# Fitting a helical minibinder to a bacterial PIN domain

The site on this bacterial PIN domain-containing protein posed a problem of mixed chemistry. Leucines, prolines and alanines formed a hydrophobic surface, bordered by arginines and a glutamate. A binder had to cover the nonpolar part while accommodating the charges around it.

Target sequence: MAASVLVDAGFLVALLARRDGHHAWAIRTAERAPPPWLTCDAVLSEAFHLLGPAGVPVLGALVGRGALVSRFDFGSEAEPVLRLMQKYADVPMSFADACLVRMTEFAAEPILLTTDTDFRVYRRLGRRTVPCVLPD

Starting binder, 87 residues: QEEEFKEIYKEYRKFAKKYYKQLKKLAKAYGIDDDEFEDLYVRLVVLMYLLGWANPGEDMDEIFAEVLEAAERMFRAARRRRRRRRR

A model of the two together, with the target as the first chain:
Amino acid sequence: MAASVLVDAGFLVALLARRDGHHAWAIRTAERAPPPWLTCDAVLSEAFHLLGPAGVPVLGALVGRGALVSRFDFGSEAEPVLRLMQKYADVPMSFADACLVRMTEFAAEPILLTTDTDFRVYRRLGRRTVPCVLPD
Amino acid sequence: QEEEFKEIYKEYRKFAKKYYKQLKKLAKAYGIDDDEFEDLYVRLVVLMYLLGWANPGEDMDEIFAEVLEAAERMFRAARRRRRRRRR
Repeated sequence: MAASVLVDAGFLVALLARRDGHHAWAIRTAERAPPPWLTCDAVLSEAFHLLGPAGVPVLGALVGRGALVSRFDFGSEAEPVLRLMQKYADVPMSFADACLVRMTEFAAEPILLTTDTDFRVYRRLGRRTVPCVLPD
Repeated sequence: QEEEFKEIYKEYRKFAKKYYKQLKKLAKAYGIDDDEFEDLYVRLVVLMYLLGWANPGEDMDEIFAEVLEAAERMFRAARRRRRRRRR
């Protein structure tokens, strides 16, 4: 089975911002787990916000050329996503994080590229860890 | 390993360097200073690398044409942010 490589906003920002403390890690990680990458609209909303207007052409090109693919429908997945957010309200789990964890539950052999160590706390399919690559 | 990663990134910088002067000239036309240009240039190098990876076999001149269009829009957006900060 082919691995499904998912990304969060922290990874994308680290990759695209030279001054980000995880920039070198993100470059190395992208080379080891190259696109296409799966994500969701909640993540894209965060990434667009964090990168500002100057990030729009870059993210737009990545999406337009299929390097970054948003393929999660919150409308049909609302109940399991909201349950995750309720379960992890004390962390707290963001909407984007919950969507990503839910996406790992569909994927064959998911791997998440992230800067957020909270993914070590979250569980998929009840009790399973979320497979992820994190900065050292 | 780390040396391999630096070499791959260096290869894409060498390729992007072919257009460095053109991109810097364009950035200057939008009032982008050298330090900000280096930050934005890294985004363009990363973009070029990822588009090449996602589209194997595509002519790199065509990928650069798209990157140049993204560059102009990016520099325009950065110019507007600088003007707001100066107010």

The binder's second helix laid Val46, Leu47 and Leu50 across the hydrophobic surface. Its first helix met the target around Glu31, and its third passed over the target's Pro53 and Pro57. Binder Asp39 paired with the target's Arg18 and Arg19, and binder Glu58 and Glu66 with its Arg65.

Every structure and every verdict on binding came from computation, not measurement. Each mutant was made from the best binder so far, the working design, and compared with it. Changes always refer to binder residues.

## E2A, R43A and Y49W

With E2A, R43A and Y49W, the mutant was predicted to be a better binder, and it became the working design. In helix 2, Trp49 kept tyrosine's contact with the target's Glu31 and added its Ala30, so the larger ring may have covered more surface. Ala43 gave up arginine's hydrogen bond to the backbone of target Leu16, which was evidently dispensable in this combination. Position 2 made no lasting contact either way.

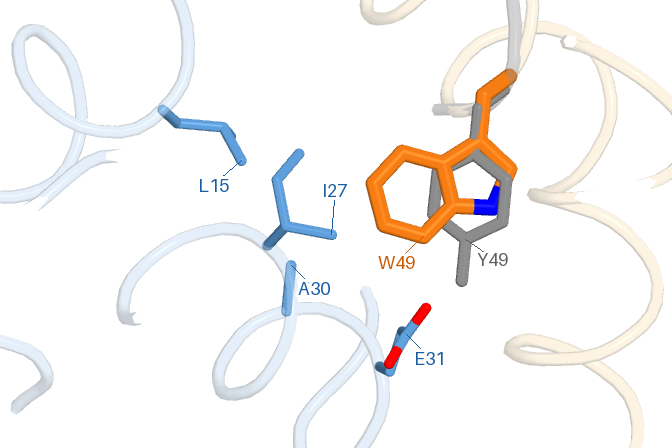
Y49W beside target Leu15, Ile27, Ala30 and Glu31, with the old side chain gray, the new one orange and target residues blue. In every panel, a dashed line is a polar contact in that particular model; some don't hold up in repeat predictions, and the text doesn't count them.

## L47K, L50F, E66D and A78N

The set L47K, L50F, E66D and A78N was a heavy loser for predicted binding, and no reliable complex could be modelled. Binder Leu47 had rested on the target's Val58, Ala61 and Leu62, where burying a charged lysine would be costly. The other changes enlarged a central side chain, shortened an acid paired with target Arg65 and made an edge residue polar, so the blame could not be assigned.

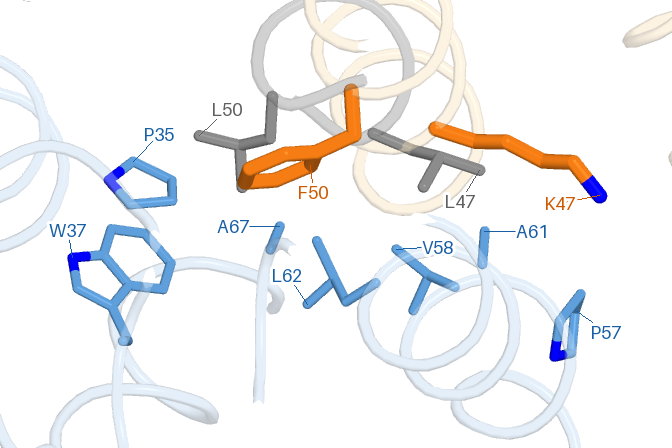
L50F and L47K among target Pro35, Trp37, Val58, Ala61 and Leu62.

## F5A, W53M, A54L and N55Y

Given F5A, W53M, A54L and N55Y, predicted binding went up, and all four changes were carried forward. Leu54 extended from the target's Ala67 to its Pro36. In the following loop, Tyr55 lay against target Arg65 and hydrogen-bonded to its backbone, whereas asparagine had only grazed that residue. The smaller Ala5 and Met53 each lost a contact with a target proline. The gains at 54 and 55 plausibly outweighed those losses, although no change was tested alone.

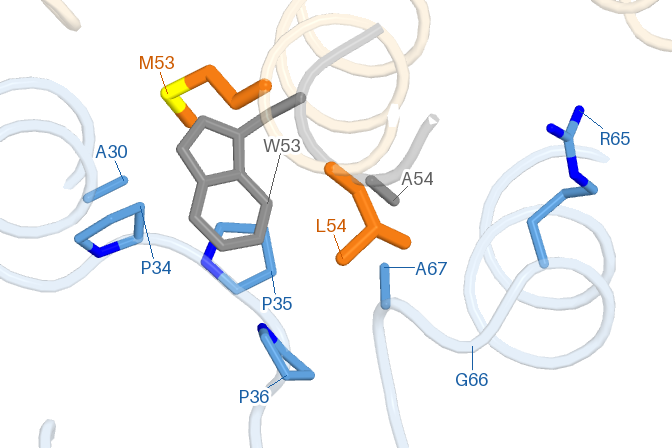
A54L and W53M near target Pro34, Pro35, Pro36 and Ala67.

## A5Y, A43L, L51A and M53I

Modelling placed A5Y, A43L, L51A and M53I far below the working design, with no dependable docked structure. Ala51 shortened a side chain that had leaned on the target's Arg65, Ile53 introduced branching near its Pro34, and positions 5 and 43 regained bulk. Either lost packing or crowding could have been responsible.

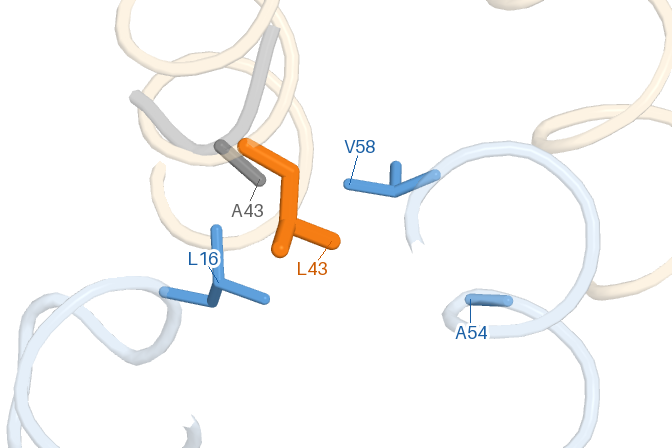
A43L near target Leu16, Ala54 and Val58.

## L51Q, L54F and Y55W

With L51Q, L54F and Y55W, modelled binding dropped sharply and the binder shifted on the target. Phe54 moved from the target's Pro36 and Ala67 to its Pro34 and Pro35. Trp55 lost the hydrogen bond to target Arg65, which Gln51 hardly reached, and the distant salt bridge from binder Asp39 to target Arg18 broke. The larger rings may have pushed the helix out of register.

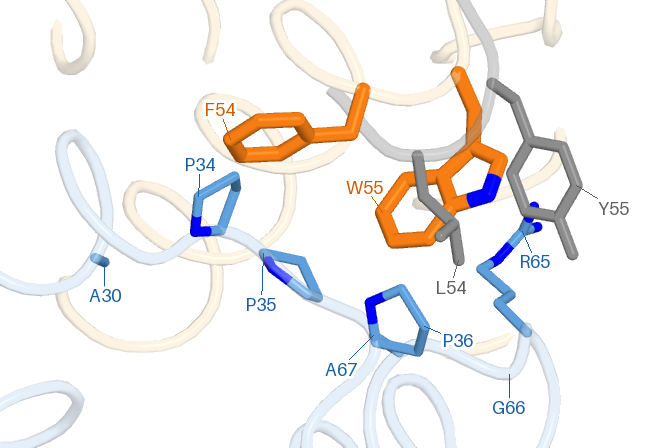
L54F and Y55W beside target Pro34, Pro35, Pro36, Arg65 and Ala67.

## E38F, Y55Q and A77Y

Following E38F, Y55Q and A77Y, predicted affinity turned out lower. Phe38 settled against the target's Arg18, and Tyr77 spread from its Pro53 onto its Ala54 and Pro57. However, Gln55 lost tyrosine's packing and hydrogen bond at target Arg65, and binder Ala5 and Lys6 left target Glu31. New contacts at the margins apparently did not compensate.

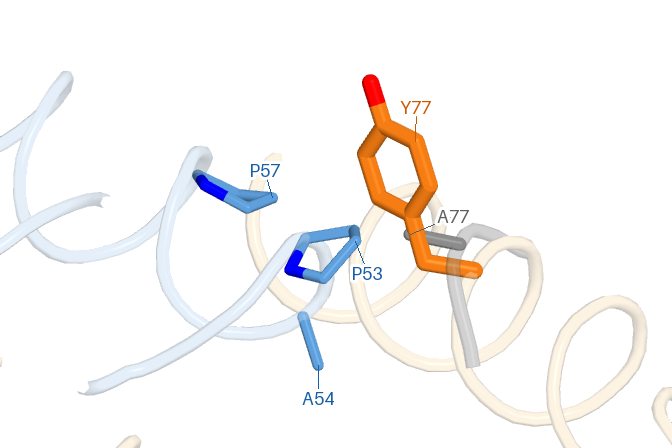
A77Y over target Pro53, Ala54 and Pro57.

## K6Y, Y9L, E38I and D39Q

The mutant carrying K6Y, Y9L, E38I and D39Q was computed to be a poorer binder. Neutral Gln39 hydrogen-bonded to the backbone of the target's Arg18 but gave up aspartate's salt bridges to both Arg18 and Arg19, a plausible cost. Tyr6 also lost lysine's contact with target Glu31. Leu9 still reached target Ile27, and Ile38 remained peripheral.

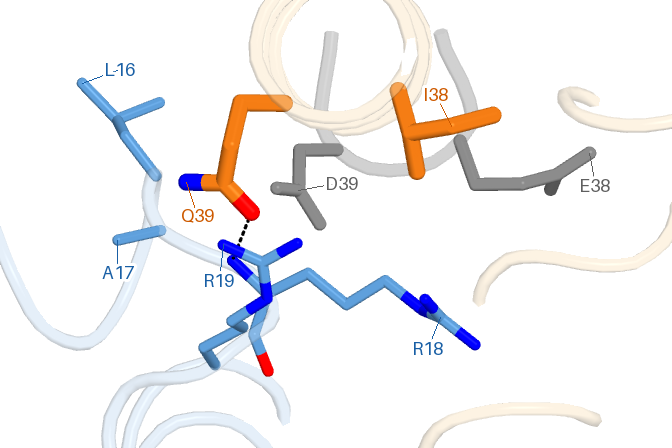
D39Q and E38I next to target Ala17, Arg18 and Arg19.

## K6R, D35W, L47F and L50F

Together, K6R, D35W, L47F and L50F made a marked loser for predicted binding. Both phenylalanines kept the leucines' partners, and Phe50 added the target's Leu15 and Ala30. Trp35 lay on target Arg19, while Arg6 found no stable partner. Nearby, binder Tyr55 and Glu58 lost their polar bonds to target Arg65. The central rings may have propped the helix up, showing how extra local contact can accompany a poorer overall fit.

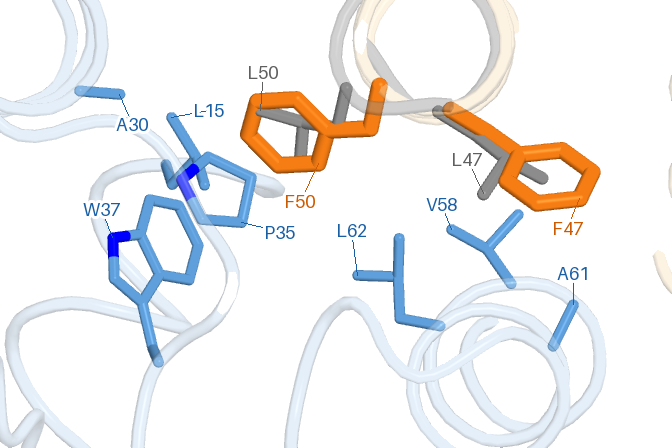
L50F and L47F against target Leu15, Ala30, Pro35, Trp37, Val58 and Leu62.

## E38D, L40F, L54F and A70H

Under E38D, L40F, L54F and A70H, predicted binding went steeply down, and the binder again changed position. Phe40 and His70 each made a broader contact around the target's Pro57, while Asp38 stayed marginal. Phe54 once more traded target Pro36 and Ala67 for Pro34 and Pro35, and helix 1 lost contacts with target Ile27 and Glu31. Two displaced mutants now shared L54F, which cast suspicion on a ring there.

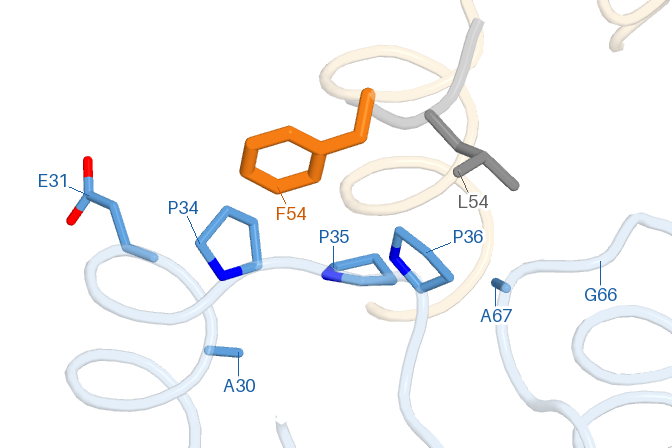
L54F near target Pro34, Pro35, Pro36 and Ala67.

## E38R, L50F, L54Y and E58Y

The calculation put E38R, L50F, L54Y and E58Y well beneath the working design. Arg38 brought a positive charge close to the target's Arg18, and Tyr58 replaced a salt bridge to its Arg65 with a hydrogen bond. Phe50 lost target Trp37. Tyr54 bonded to the backbone of target Pro35 but abandoned Pro36 and Ala67. Both electrostatics and shape probably suffered.

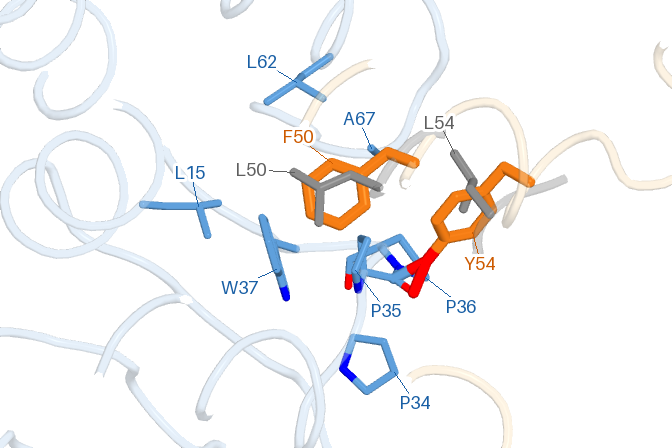
L50F and L54Y around target Pro35, Pro36, Trp37, Leu62 and Ala67.

## D35G, L47N, E66L and A77S

Given D35G, L47N, E66L and A77S, expected binding fell a long way. Asn47 hydrogen-bonded to the backbone of the target's Val58 but no longer covered its Ala61 and Leu62. Leu66 could touch target Arg65 but not pair with its charge, and binder Glu58 lost its salt bridge too. Gly35 and Ser77 altered little at the interface. The likely fault was a polar group on hydrophobic surface, combined with a hydrophobic group where an acid had served.

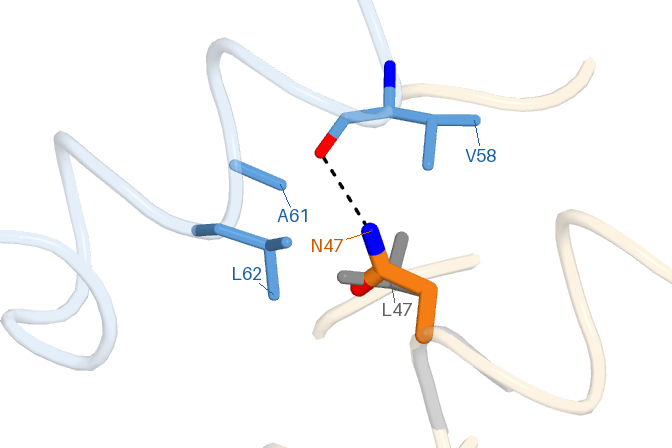
L47N facing target Val58, Ala61 and Leu62.

## K6R, Y19K, Q22G and D35E

After K6R, Y19K, Q22G and D35E, predicted affinity came out higher, and this mutant became the working design. Glu35, one methylene longer than aspartate, formed salt bridges with the target's Arg18 and Arg19 and a backbone hydrogen bond with Arg18. Arg6 paired with target Glu31, which it had not done in the earlier K6R mutant, so that bond depended on context. Positions 19 and 22 lay away from the target, leaving the new ion pairs as the likeliest explanation.

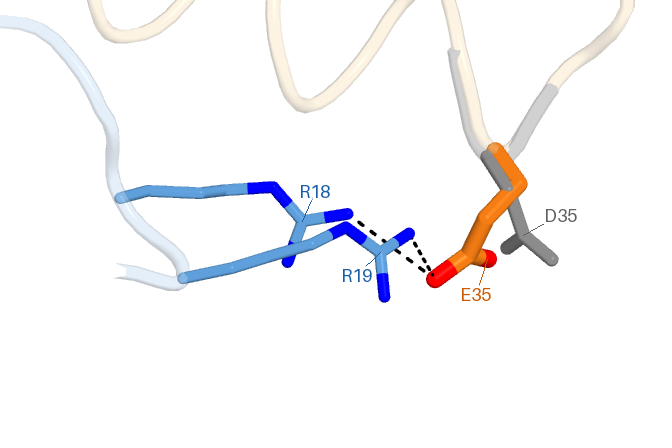
D35E beside target Arg18 and Arg19.

## A5R, V46Y and W49L

With A5R, V46Y and W49L, the binder was predicted to be much poorer. Leu49 held none of tryptophan's contacts with the target's Ile27, Ala30 and Glu31. Tyr46 exchanged target Leu16 for Ile27. Arg5 bonded to the backbone of target Glu31, but neighbouring Arg6 lost its packing there. The result was consistent with a need for a broad ring at 49, without isolating it.

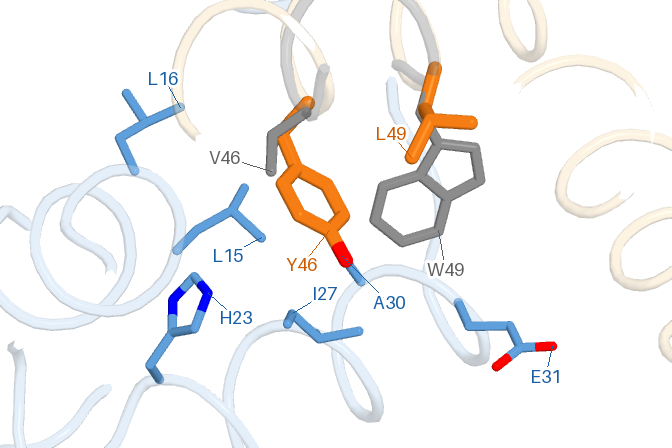
V46Y and W49L among target Leu15, Leu16, Ile27, Ala30 and Glu31.

## E7R, K24R and E72V

The changes E7R, K24R and E72V were about neutral for predicted binding and were not kept. None of these positions, in helices 1 and 3, engaged the target before or after, which probably explained why even a charge reversal was tolerated.

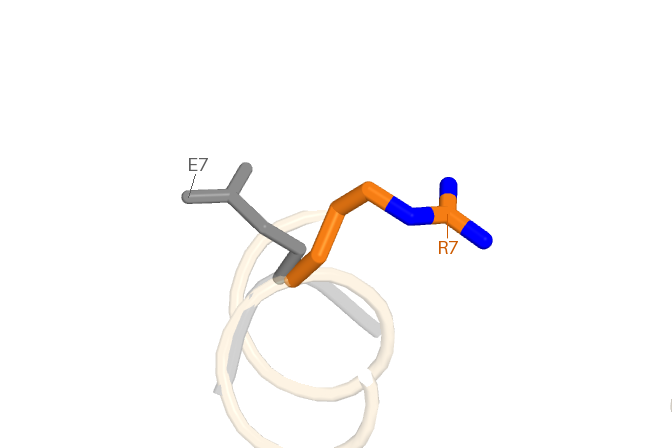
E7R, with no target residue close enough to be drawn.

## E38W, D39Q, E66R and A77N

With E38W, D39Q, E66R and A77N, computed binding went down severely, and the placement of the binder became uncertain. Gln39 removed a charge paired with the target's Arg18 and Arg19, while Arg66 put a like charge where glutamate had met its Arg65. Disturbing both arginine sites was a plausible cause, though the bulkier Trp38 and Asn77 may have contributed.

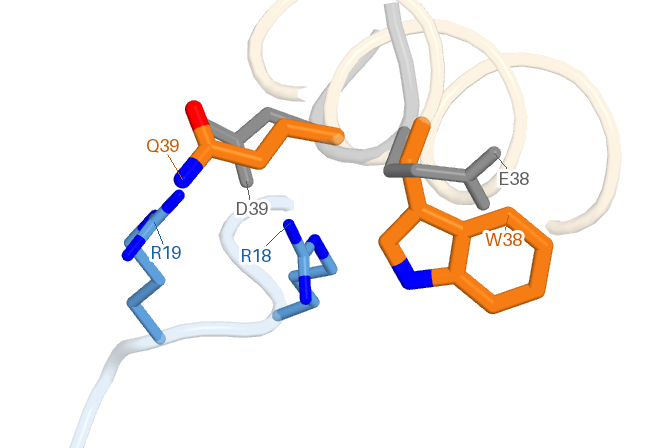
D39Q and E38W near target Arg18 and Arg19, with the mutant laid onto the working design's pose.

## A2I, E38R, L51M and Y55Q

Prediction ranked A2I, E38R, L51M and Y55Q far below the working design. Ile2 kept the target's Arg32 but lost its Glu31, and Met51 preserved leucine's contact with target Arg65. Two suspect changes recurred: Gln55 barely reached that arginine, and Arg38 approached the like charge of target Arg18. Binder Glu35 also lost its backbone hydrogen bond to Arg18.

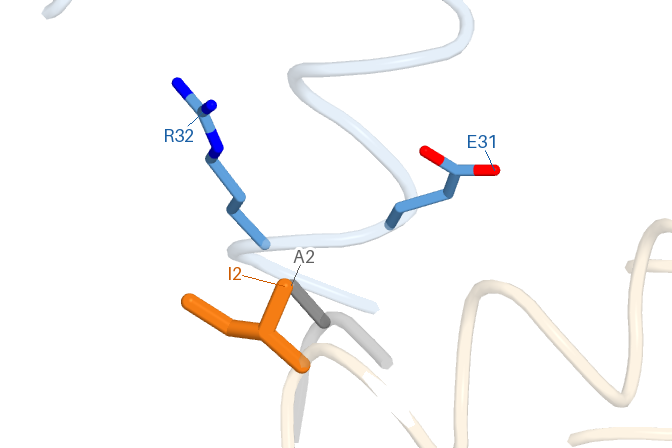
A2I beside target Glu31 and Arg32.

## E35P, L50Y, A70R and R73F

Given E35P, L50Y, A70R and R73F, predicted binding dropped greatly, leaving no trustworthy structure to inspect. Pro35 removed the acid that had bridged the target's Arg18 and Arg19. Tyr50 brought a ring and a hydroxyl to a hydrophobic pocket, and the changes at 70 and 73 altered two residues over target Pro57. Their separate effects remained unknown.

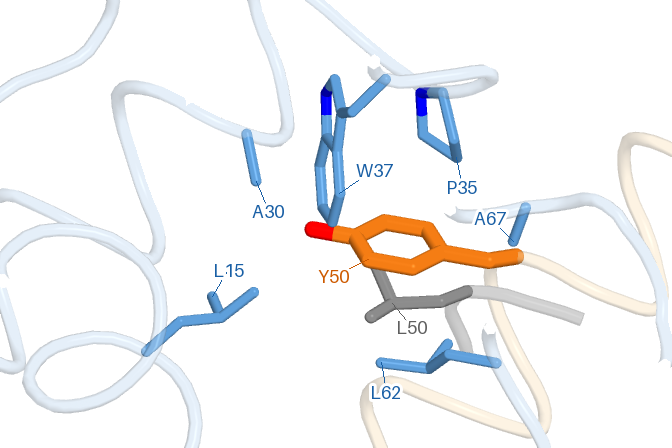
L50Y among target Leu15, Pro35, Trp37 and Leu62.

## The resulting design

The best design was the mutant that added K6R, Y19K, Q22G and D35E to the two earlier accepted sets. It was predicted to bind far better than the starting binder, through a confidently modelled interface.

Final binder: QAEEAREIYKEYRKFAKKKYKGLKKLAKAYGIDDEEFEDLYVALVVLMWLLGMLYPGEDMDEIFAEVLEAAERMFRAARRRRRRRRR

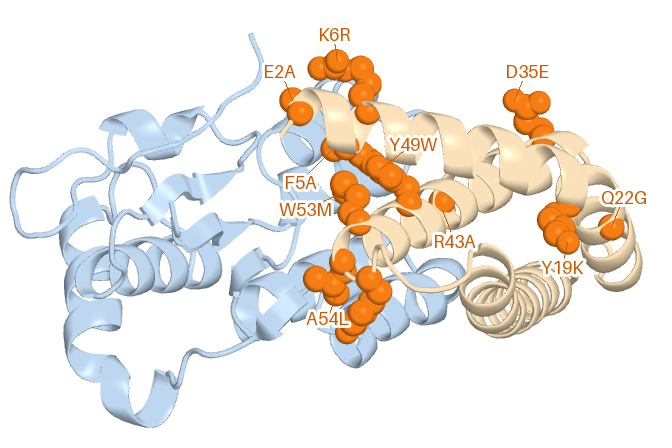
The whole final complex, with the target pale blue, the binder pale orange and side chains that differ from the start as orange spheres.

## What the target asked of a binder

Because changes came in groups, the preference at each position was an inference. At the centre, the predictions favored aliphatic side chains of moderate size: Val46 on the target's Leu15 and Leu16, Leu47 on its Val58, Ala61 and Leu62, Leu50 by its Pro35 and Trp37, and Leu54 on its Pro36 and Ala67. Rings were favored on the flanks, with Trp49 over target Ile27, Ala30 and Glu31, and Tyr55 joining Leu51 against target Arg65.

Around the rim, they favored complementary charges able to reach their partners: binder Glu35 and Asp39 for target Arg18 and Arg19, binder Glu58 and Glu66 for target Arg65, and binder Arg6 for target Glu31. Alanine sufficed at binder positions 5 and 43.

The changes to avoid, according to the predictions, were rings at binder positions 46, 47, 50 and 54, polar groups at 47, loss of the rings at 49 and 55, removal of the paired acids, and positive charge at 38 or 66, next to the target's arginines.